# Reading an antibody interface on a moth pheromone-binding protein

A tyrosine on a helix of the Antheraea polyphemus pheromone-binding protein is the landmark of this site, with hydrophobic neighbours close by and charged residues beyond. We compare variants of an antibody Fv against this surface. Every structure is predicted, and every statement about binding comes from scoring those models rather than from measurement.

Target sequence: SPEIMKNLSNNFGKAMDQCKDELSLPDSVVADLYNFWKDDYVMTDRLAGCAINCLATKLDVVDPDGNLHHGNAKDFAMKHGADETMAQQLVDIIHGCEKSAPPNDDKCMKTIDVAMCFKKEIHKLNWVPNMDLVIGEVLAEV

Starting Fv: VH: QVQLVQSGAEVKKPGASVKVSCKASGYTFAFYLMHWVRQAPGQGLEWMGYIFPKTGKTKYNEKFRGKATMTSDTSASTAYMELSSLRSDDTAVYYCARAFFYSVIIAYWGQGTTVTVSS VL: DIVMTQSPSTLSASVGDRVTITCKASQDVSNFVAWYQQKPGKAPKLLISDADDLDSGVPSRFSGSGSGTEFTLTISSLQPDDFATYFCQQNYKIPLTFGQGTKLEIK

Backbone model:
Amino acid sequence: SPEIMKNLSNNFGKAMDQCKDELSLPDSVVADLYNFWKDDYVMTDRLAGCAINCLATKLDVVDPDGNLHHGNAKDFAMKHGADETMAQQLVDIIHGCEKSAPPNDDKCMKTIDVAMCFKKEIHKLNWVPNMDLVIGEVLAEV
Amino acid sequence: QVQLVQSGAEVKKPGASVKVSCKASGYTFAFYLMHWVRQAPGQGLEWMGYIFPKTGKTKYNEKFRGKATMTSDTSASTAYMELSSLRSDDTAVYYCARAFFYSVIIAYWGQGTTVTVSS
Amino acid sequence: DIVMTQSPSTLSASVGDRVTITCKASQDVSNFVAWYQQKPGKAPKLLISDADDLDSGVPSRFSGSGSGTEFTLTISSLQPDDFATYFCQQNYKIPLTFGQGTKLEIK
Repeated sequence: SPEIMKNLSNNFGKAMDQCKDELSLPDSVVADLYNFWKDDYVMTDRLAGCAINCLATKLDVVDPDGNLHHGNAKDFAMKHGADETMAQQLVDIIHGCEKSAPPNDDKCMKTIDVAMCFKKEIHKLNWVPNMDLVIGEVLAEV
Repeated sequence: QVQLVQSGAEVKKPGASVKVSCKASGYTFAFYLMHWVRQAPGQGLEWMGYIFPKTGKTKYNEKFRGKATMTSDTSASTAYMELSSLRSDDTAVYYCARAFFYSVIIAYWGQGTTVTVSS
Repeated sequence: DIVMTQSPSTLSASVGDRVTITCKASQDVSNFVAWYQQKPGKAPKLLISDADDLDSGVPSRFSGSGSGTEFTLTISSLQPDDFATYFCQQNYKIPLTFGQGTKLEIK
């Protein structure tokens, strides 16, 4: 629902501000996150990976080791509009991406690999959000 | 560090127009909503509308439609608000105010611009 | 338009007091209420978003609560720096609307 979308956006935006401060993230990372869903976007900046990991932690969808917390992630998806089937599918996609990602001791770089895998899978499902529309119009029209 | 620096005070006669600027720094200007809010002398706060600089999309409080025009210049990281056909009851402090990322929640405010309309 | 009605309009209090300001919405706004502090000659400053979420850097003596149509801002132990005017605002539906303000004065 529009109300659920608005709550998601508010929580995400506040988490981003907190992460920007805590990690001293440059403004270019905000552009990276905004452009994330564009078909031709490829994430190459390590700090963008660090930002995503920080956001996931603030939103309580990862465990202390930085791996997806399946229960919390499913609950998060359902709280923000996914039905149970869709929520489970999203969790399964992220988990599969974690298992297929190349081994990497750098958590920020591993997060990039998982995120790009996730993006690819979401594109295959035609579930890609339109961020210009969300910010400019949807959040104001409840 | 987020900063919004507004243009200086204006004194205008009835019937004139005024364009207030709001220069942003410390963040990526295009990706955040910019609100405009007014406060008449001794009065409360009144939301006028916002602009999303990335797309140029605006939303106005209907009270100010036709009175206020909001624009932005992303290359200059500056938002503008023009008031037309000024009347004495347009006398107020006008604030620009930036939302949080992905949000309509007003988080950061400019210092305000006093517009005085008198004969 | 959603009307936000604050009470009281003026509140006199002493340093160390616990104060509560109430804001009532003319219709259900869920948790989409923010609180702002404004000192004379200065721009407003965000204190609370989403009814109860304290903004970064705001002292923990400030807290917010409520949902639906009734919201409160509480200052648990008033400090000299807290004498100001406080505004609630709903951001549930455009036009965004503010309460008329509560002036908190030193007794």

Numbering is sequential along each chain, and binder residues are marked VH or VL. Initially, the VH loops surround that tyrosine, target Y34, while VL meets the helix running from target E3 to K14. Each design is built on the best so far, called the baseline.

## 1. VH T28A, F52N and Y102Q with VL Y92F

These four mutations leave predicted binding about the same. VH N52 and Q102 give up the aromatic contacts with target Y34 and I135. In possible compensation, the VH Q102 backbone hydrogen-bonds to target S9, VH A28 reaches target V30, and VL F92 meets target E141. The starting Fv remains the baseline.

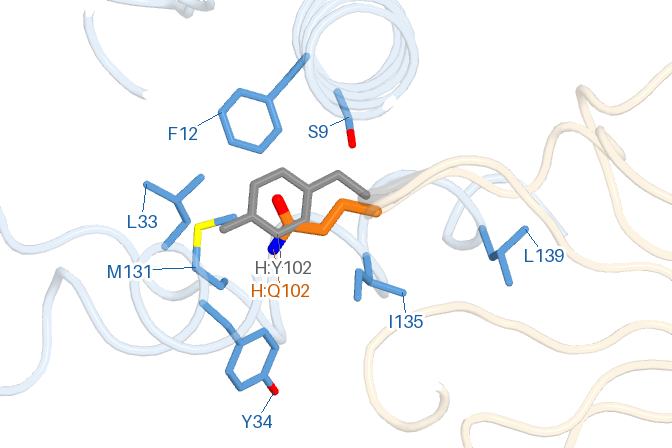
VH Y102Q, with the old side chain gray, the new one orange, and target residues including S9, Y34 and M131 blue. Throughout, dashed lines are the polar contacts of just the one model drawn; the discussion ignores those that don't recur across predictions.

## 2. VH T28I, L33I and V104I with VL F32N

This design is inferior by the score and is set aside. The VL F32 ring lies against target E3, K6 and N7, whereas the smaller asparagine only grazes that helix. VH I28 loses threonine's hydrogen bond to the target D27 backbone, and VH I104 has little contact with target L139. Any of these losses could contribute.

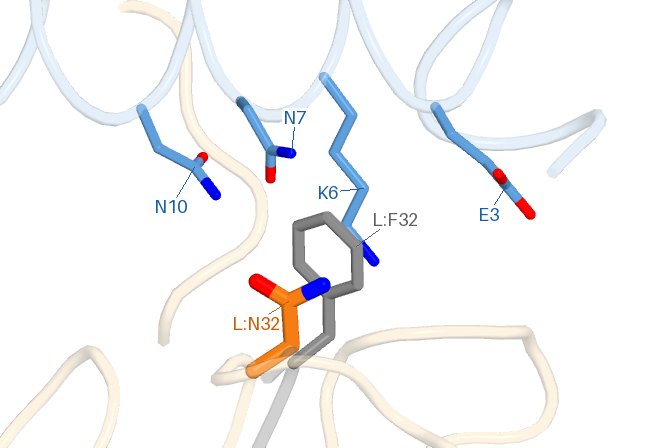
VL F32N beside target E3, K6, N7 and N10.

## 3. VH F52V and K54Y

The pair is expected to enhance affinity and enters the baseline. Tyrosine at VH 54 keeps contact with target Y34 and removes a positive charge near target K38, plausibly relieving repulsion. The binder shifts, and VH K57 takes over the salt bridge to target D132. VH V52 loses most of phenylalanine's contacts, so the gain may come despite it.

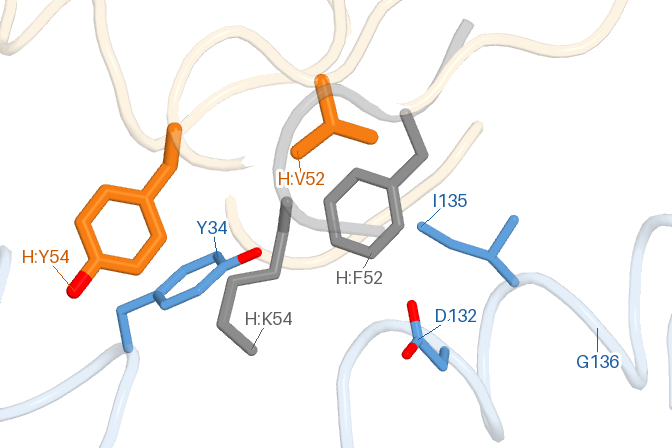
VH F52V and K54Y with target Y34, D132, I135 and G136.

## 4. VH T28A, F31Y, V52F and Y102L

Predicted binding is stronger, and all four mutations carry forward. As the pose shifts again, VH F52 regains target Y34 and I135. VH L102 keeps target Y34 and M131 and adds F12 and I135, suggesting that leucine suits this hydrophobic patch. VH Y31 and A28 retain their neighbours, although alanine gives up a hydrogen bond, and VH Y54 now hydrogen-bonds to target K38. No single mutation can take the credit.

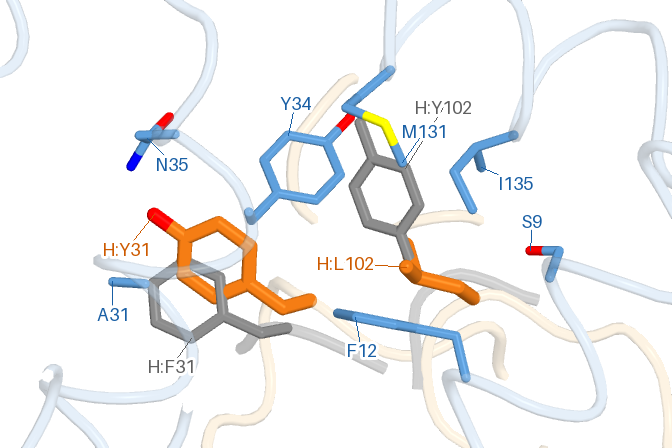
VH Y102L and F31Y among target F12, A31, Y34, N35, M131 and I135.

## 5. VH Y31F, F100Y and V104T with VL N31R

Together these mutations are expected to reduce affinity, so the baseline stands. Their own contacts do not explain why: each keeps its partners, and VH T104 even adds a hydrogen bond to target K6. The cost may lie elsewhere, since VH F101 leaves target F12 and Y34, and VH K59 loses its salt bridge to target E137.

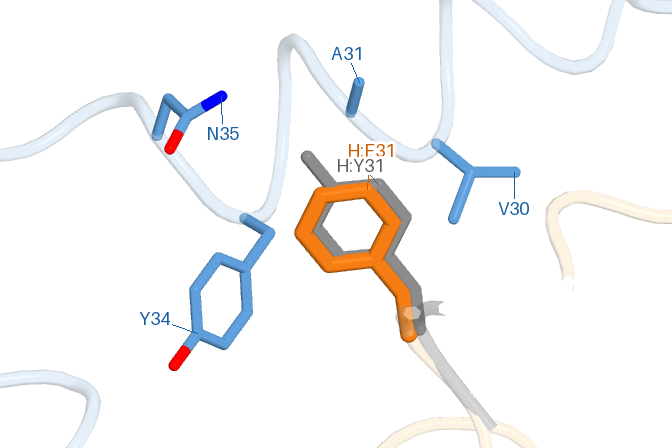
VH Y31F near target V30, A31, Y34 and N35.

## 6. VH Y54L and I105G

The design is level with the baseline by the score and is not adopted. VH L54 still rests against target Y34 but cannot hydrogen-bond to K38, and VH G105 gives up target N10. Either these contacts matter little, or new ones, such as a hydrogen bond from VH Y32 to target D17, offset them.

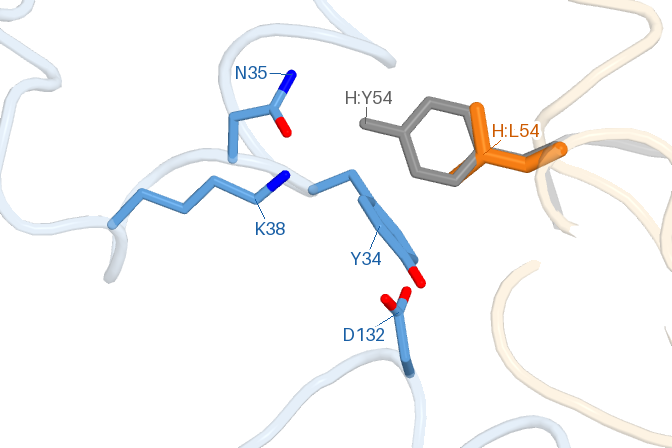
VH Y54L with target Y34, N35, K38 and D132.

## 7. VH A28K and R98Y with VL D50Y and I94V

Predicted binding is far weaker, and none of these is kept. The tyrosines remove two salt bridges, VH R98 to target D17 and VL D50 to target K14. VL Y50 hydrogen-bonds to the backbone of target N10 and N11, but VH Y98 finds no lasting partner. Lost charge pairing is a likely cause, as the other two positions retain their contacts.

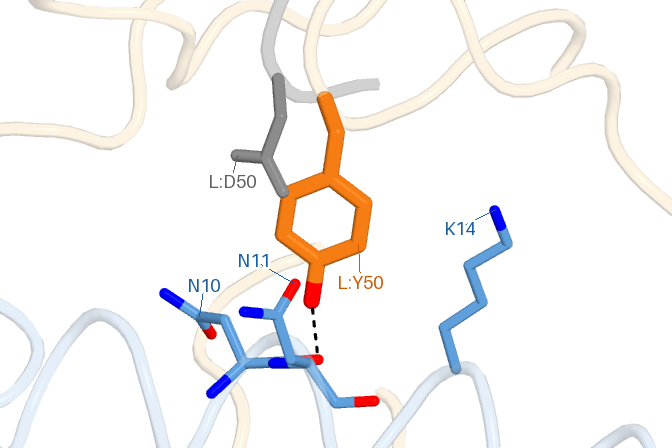
VL D50Y beside target N10, N11 and K14.

## 8. VH Y31N with VL N91W

By the score, this pair is far inferior to the baseline, which stays. VH Y31 spans target V30, A31 and Y34, whereas asparagine reaches only Y34. VL W91 adds contact with target K6 and N10, yet VH F100 loses target K14 and D17. The missing ring, the added bulk, or both may be responsible.

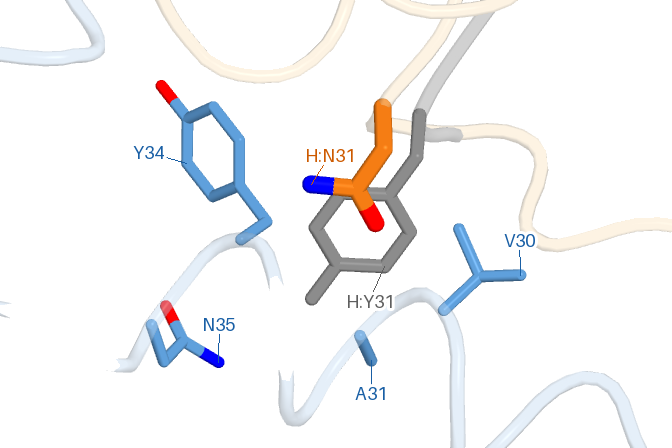
VH Y31N facing target V30, A31, Y34 and N35.

## 9. VH G26Q, Y31S and S103H with VL F32Y

This set is expected to reduce affinity and is dropped. In a shifted pose, VH S31 only skims the helix that tyrosine covers, and VH H103 trades a hydrogen bond to target N10 for packing. VL Y32 loses target E3 and K6, while VH Q26 stays peripheral. The fit appears to loosen on both chains.

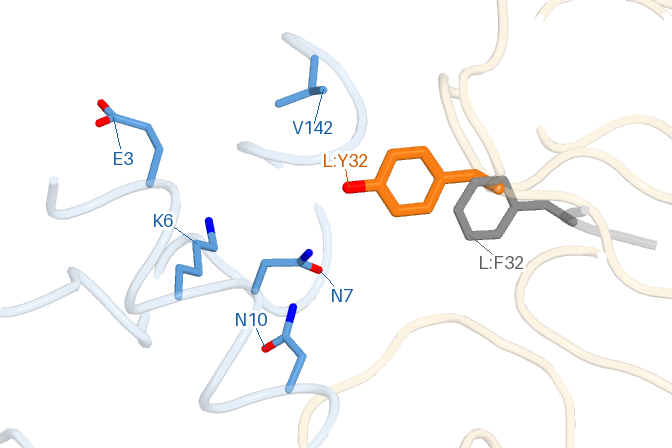
VL F32Y with target E3, K6, N7, N10 and V142.

## 10. VH F52I, Y54W and I105L with VL F32W

Here predicted binding is weaker, leaving the baseline unchanged. The binder moves: VL W32 meets target G136 in place of E3, K6 and N7, and VH I52 meets target L133 in place of Y34 and I135. VH W54 and L105 make only glancing contact. With so much rearranged, the cost cannot be assigned to one mutation.

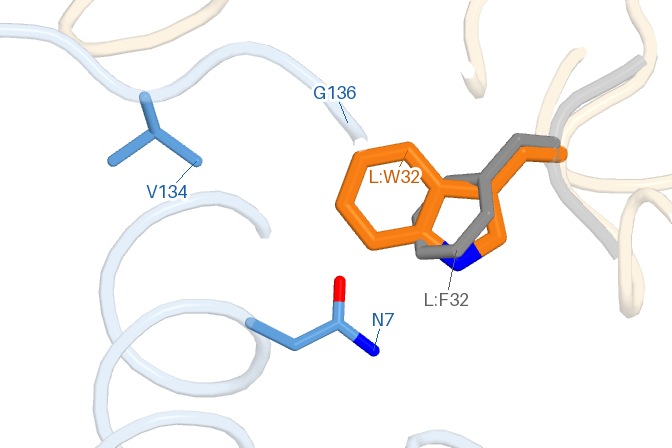
VL F32W near target N7, V134 and G136, with the old binder laid onto the new pose.

## 11. VH Y54W with VL I94Y

Affinity is expected to change little, and neither mutation is retained. VH W54 keeps target Y34 but loses the hydrogen bond to K38. VL Y94 exchanges target A140 for L139 and E141, hydrogen-bonding to the L139 backbone. In this combination, both positions seem to accommodate a larger side chain.

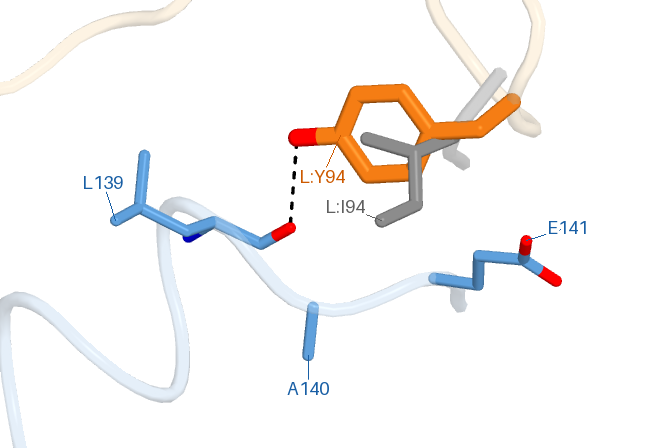
VL I94Y alongside target L139, A140 and E141.

## 12. VL S49Q and I94L

The result is inferior by the score, so the baseline holds. VL S49, a framework residue, hydrogen-bonds to target K14, and the longer glutamine does not. VL L94 still touches target A140 but loses the hydrogen bond between their backbones. Even modest substitutions can apparently disturb the geometry that polar contacts need.

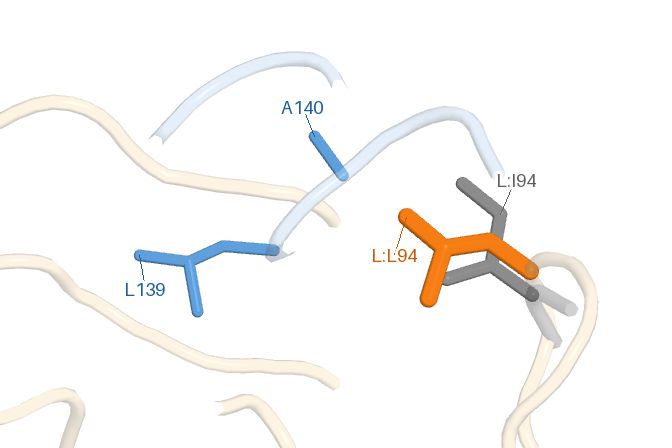
VL I94L next to target L139 and A140.

## 13. VH A28H and L33I

This design is slightly superior by the score and becomes the baseline. VH H28 touches target D27 and V30, as alanine does, and VH I33 remains marginal to the interface. The small gain may be indirect, through new hydrogen bonds from VH Y31 to target N35 and from VH Y32 to target D17.

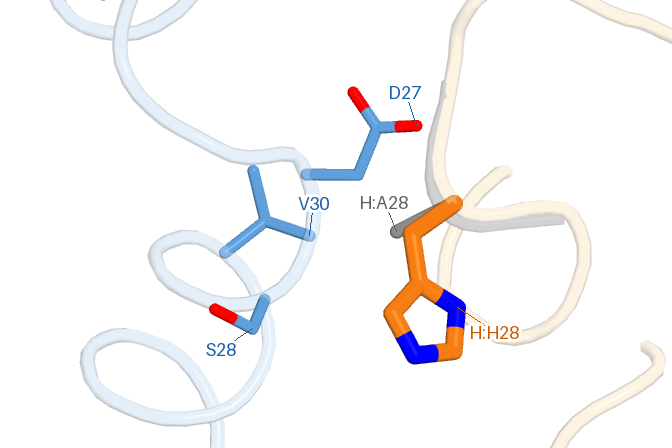
VH A28H beside target D27, S28 and V30.

## 14. VH F101N and S103F with VL Y92N and I94M

These mutations are expected to reduce affinity greatly and are discarded. The binder cannot be placed reliably, so only the old contacts can guide us. VH F101 lies among target G13, M16, V30, L33 and Y34, a largely nonpolar setting that probably suits asparagine poorly. Phenylalanine at VH 103 also lacks serine's hydroxyl, so the hydrogen bond to target N10 may be lost.

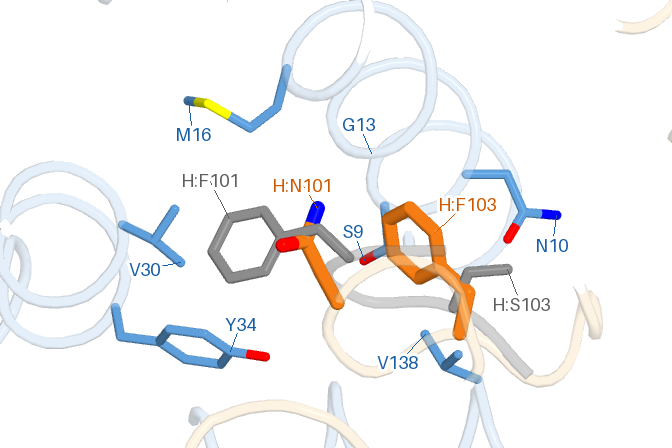
VH F101N and S103F with target residues including N10, G13, M16, V30 and Y34.

## What this target wants from a binder

Design 13 is the best overall, with far stronger predicted binding than the start. It differs by VH T28H, F31Y, L33I, K54Y and Y102L.

Its sequence: VH: QVQLVQSGAEVKKPGASVKVSCKASGYHFAYYIMHWVRQAPGQGLEWMGYIFPYTGKTKYNEKFRGKATMTSDTSASTAYMELSSLRSDDTAVYYCARAFFLSVIIAYWGQGTTVTVSS VL: DIVMTQSPSTLSASVGDRVTITCKASQDVSNFVAWYQQKPGKAPKLLISDADDLDSGVPSRFSGSGSGTEFTLTISSLQPDDFATYFCQQNYKIPLTFGQGTKLEIK

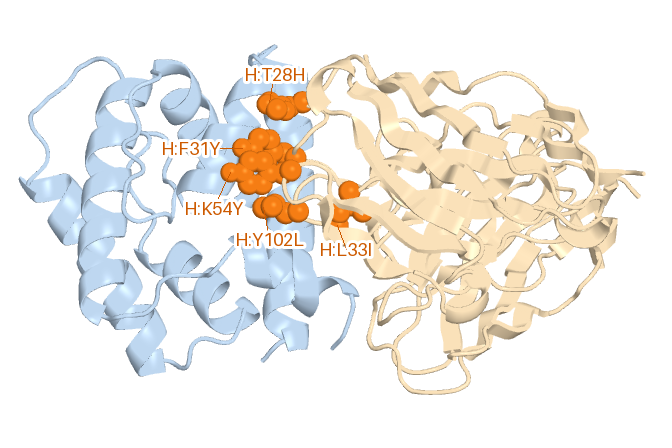
The whole final complex, with the target pale blue, the binder pale orange, and side chains that differ from the start as orange spheres.

The predictions favor hydrophobic cover around target Y34, supplied by rings at VH 31, 52 and 101 and leucine at VH 102. At VH 54, near target K38, they favor an uncharged, bulky side chain, with tyrosine, leucine and tryptophan appearing in comparably ranked designs.

Around this core, they favor matched polar partners: VH R98 for target D17, VL D50 and S49 for target K14, and a small hydrogen-bonding residue at VH 103 for target N10. Phenylalanine is preferred at VL 32, against the target's first helix.

The models argue against breaking the salt bridges to target D17 and K14, putting small polar residues at VH 31 or 101, and replacing VL F32, even with another aromatic. Because every design combines mutations, each of these preferences remains an inference.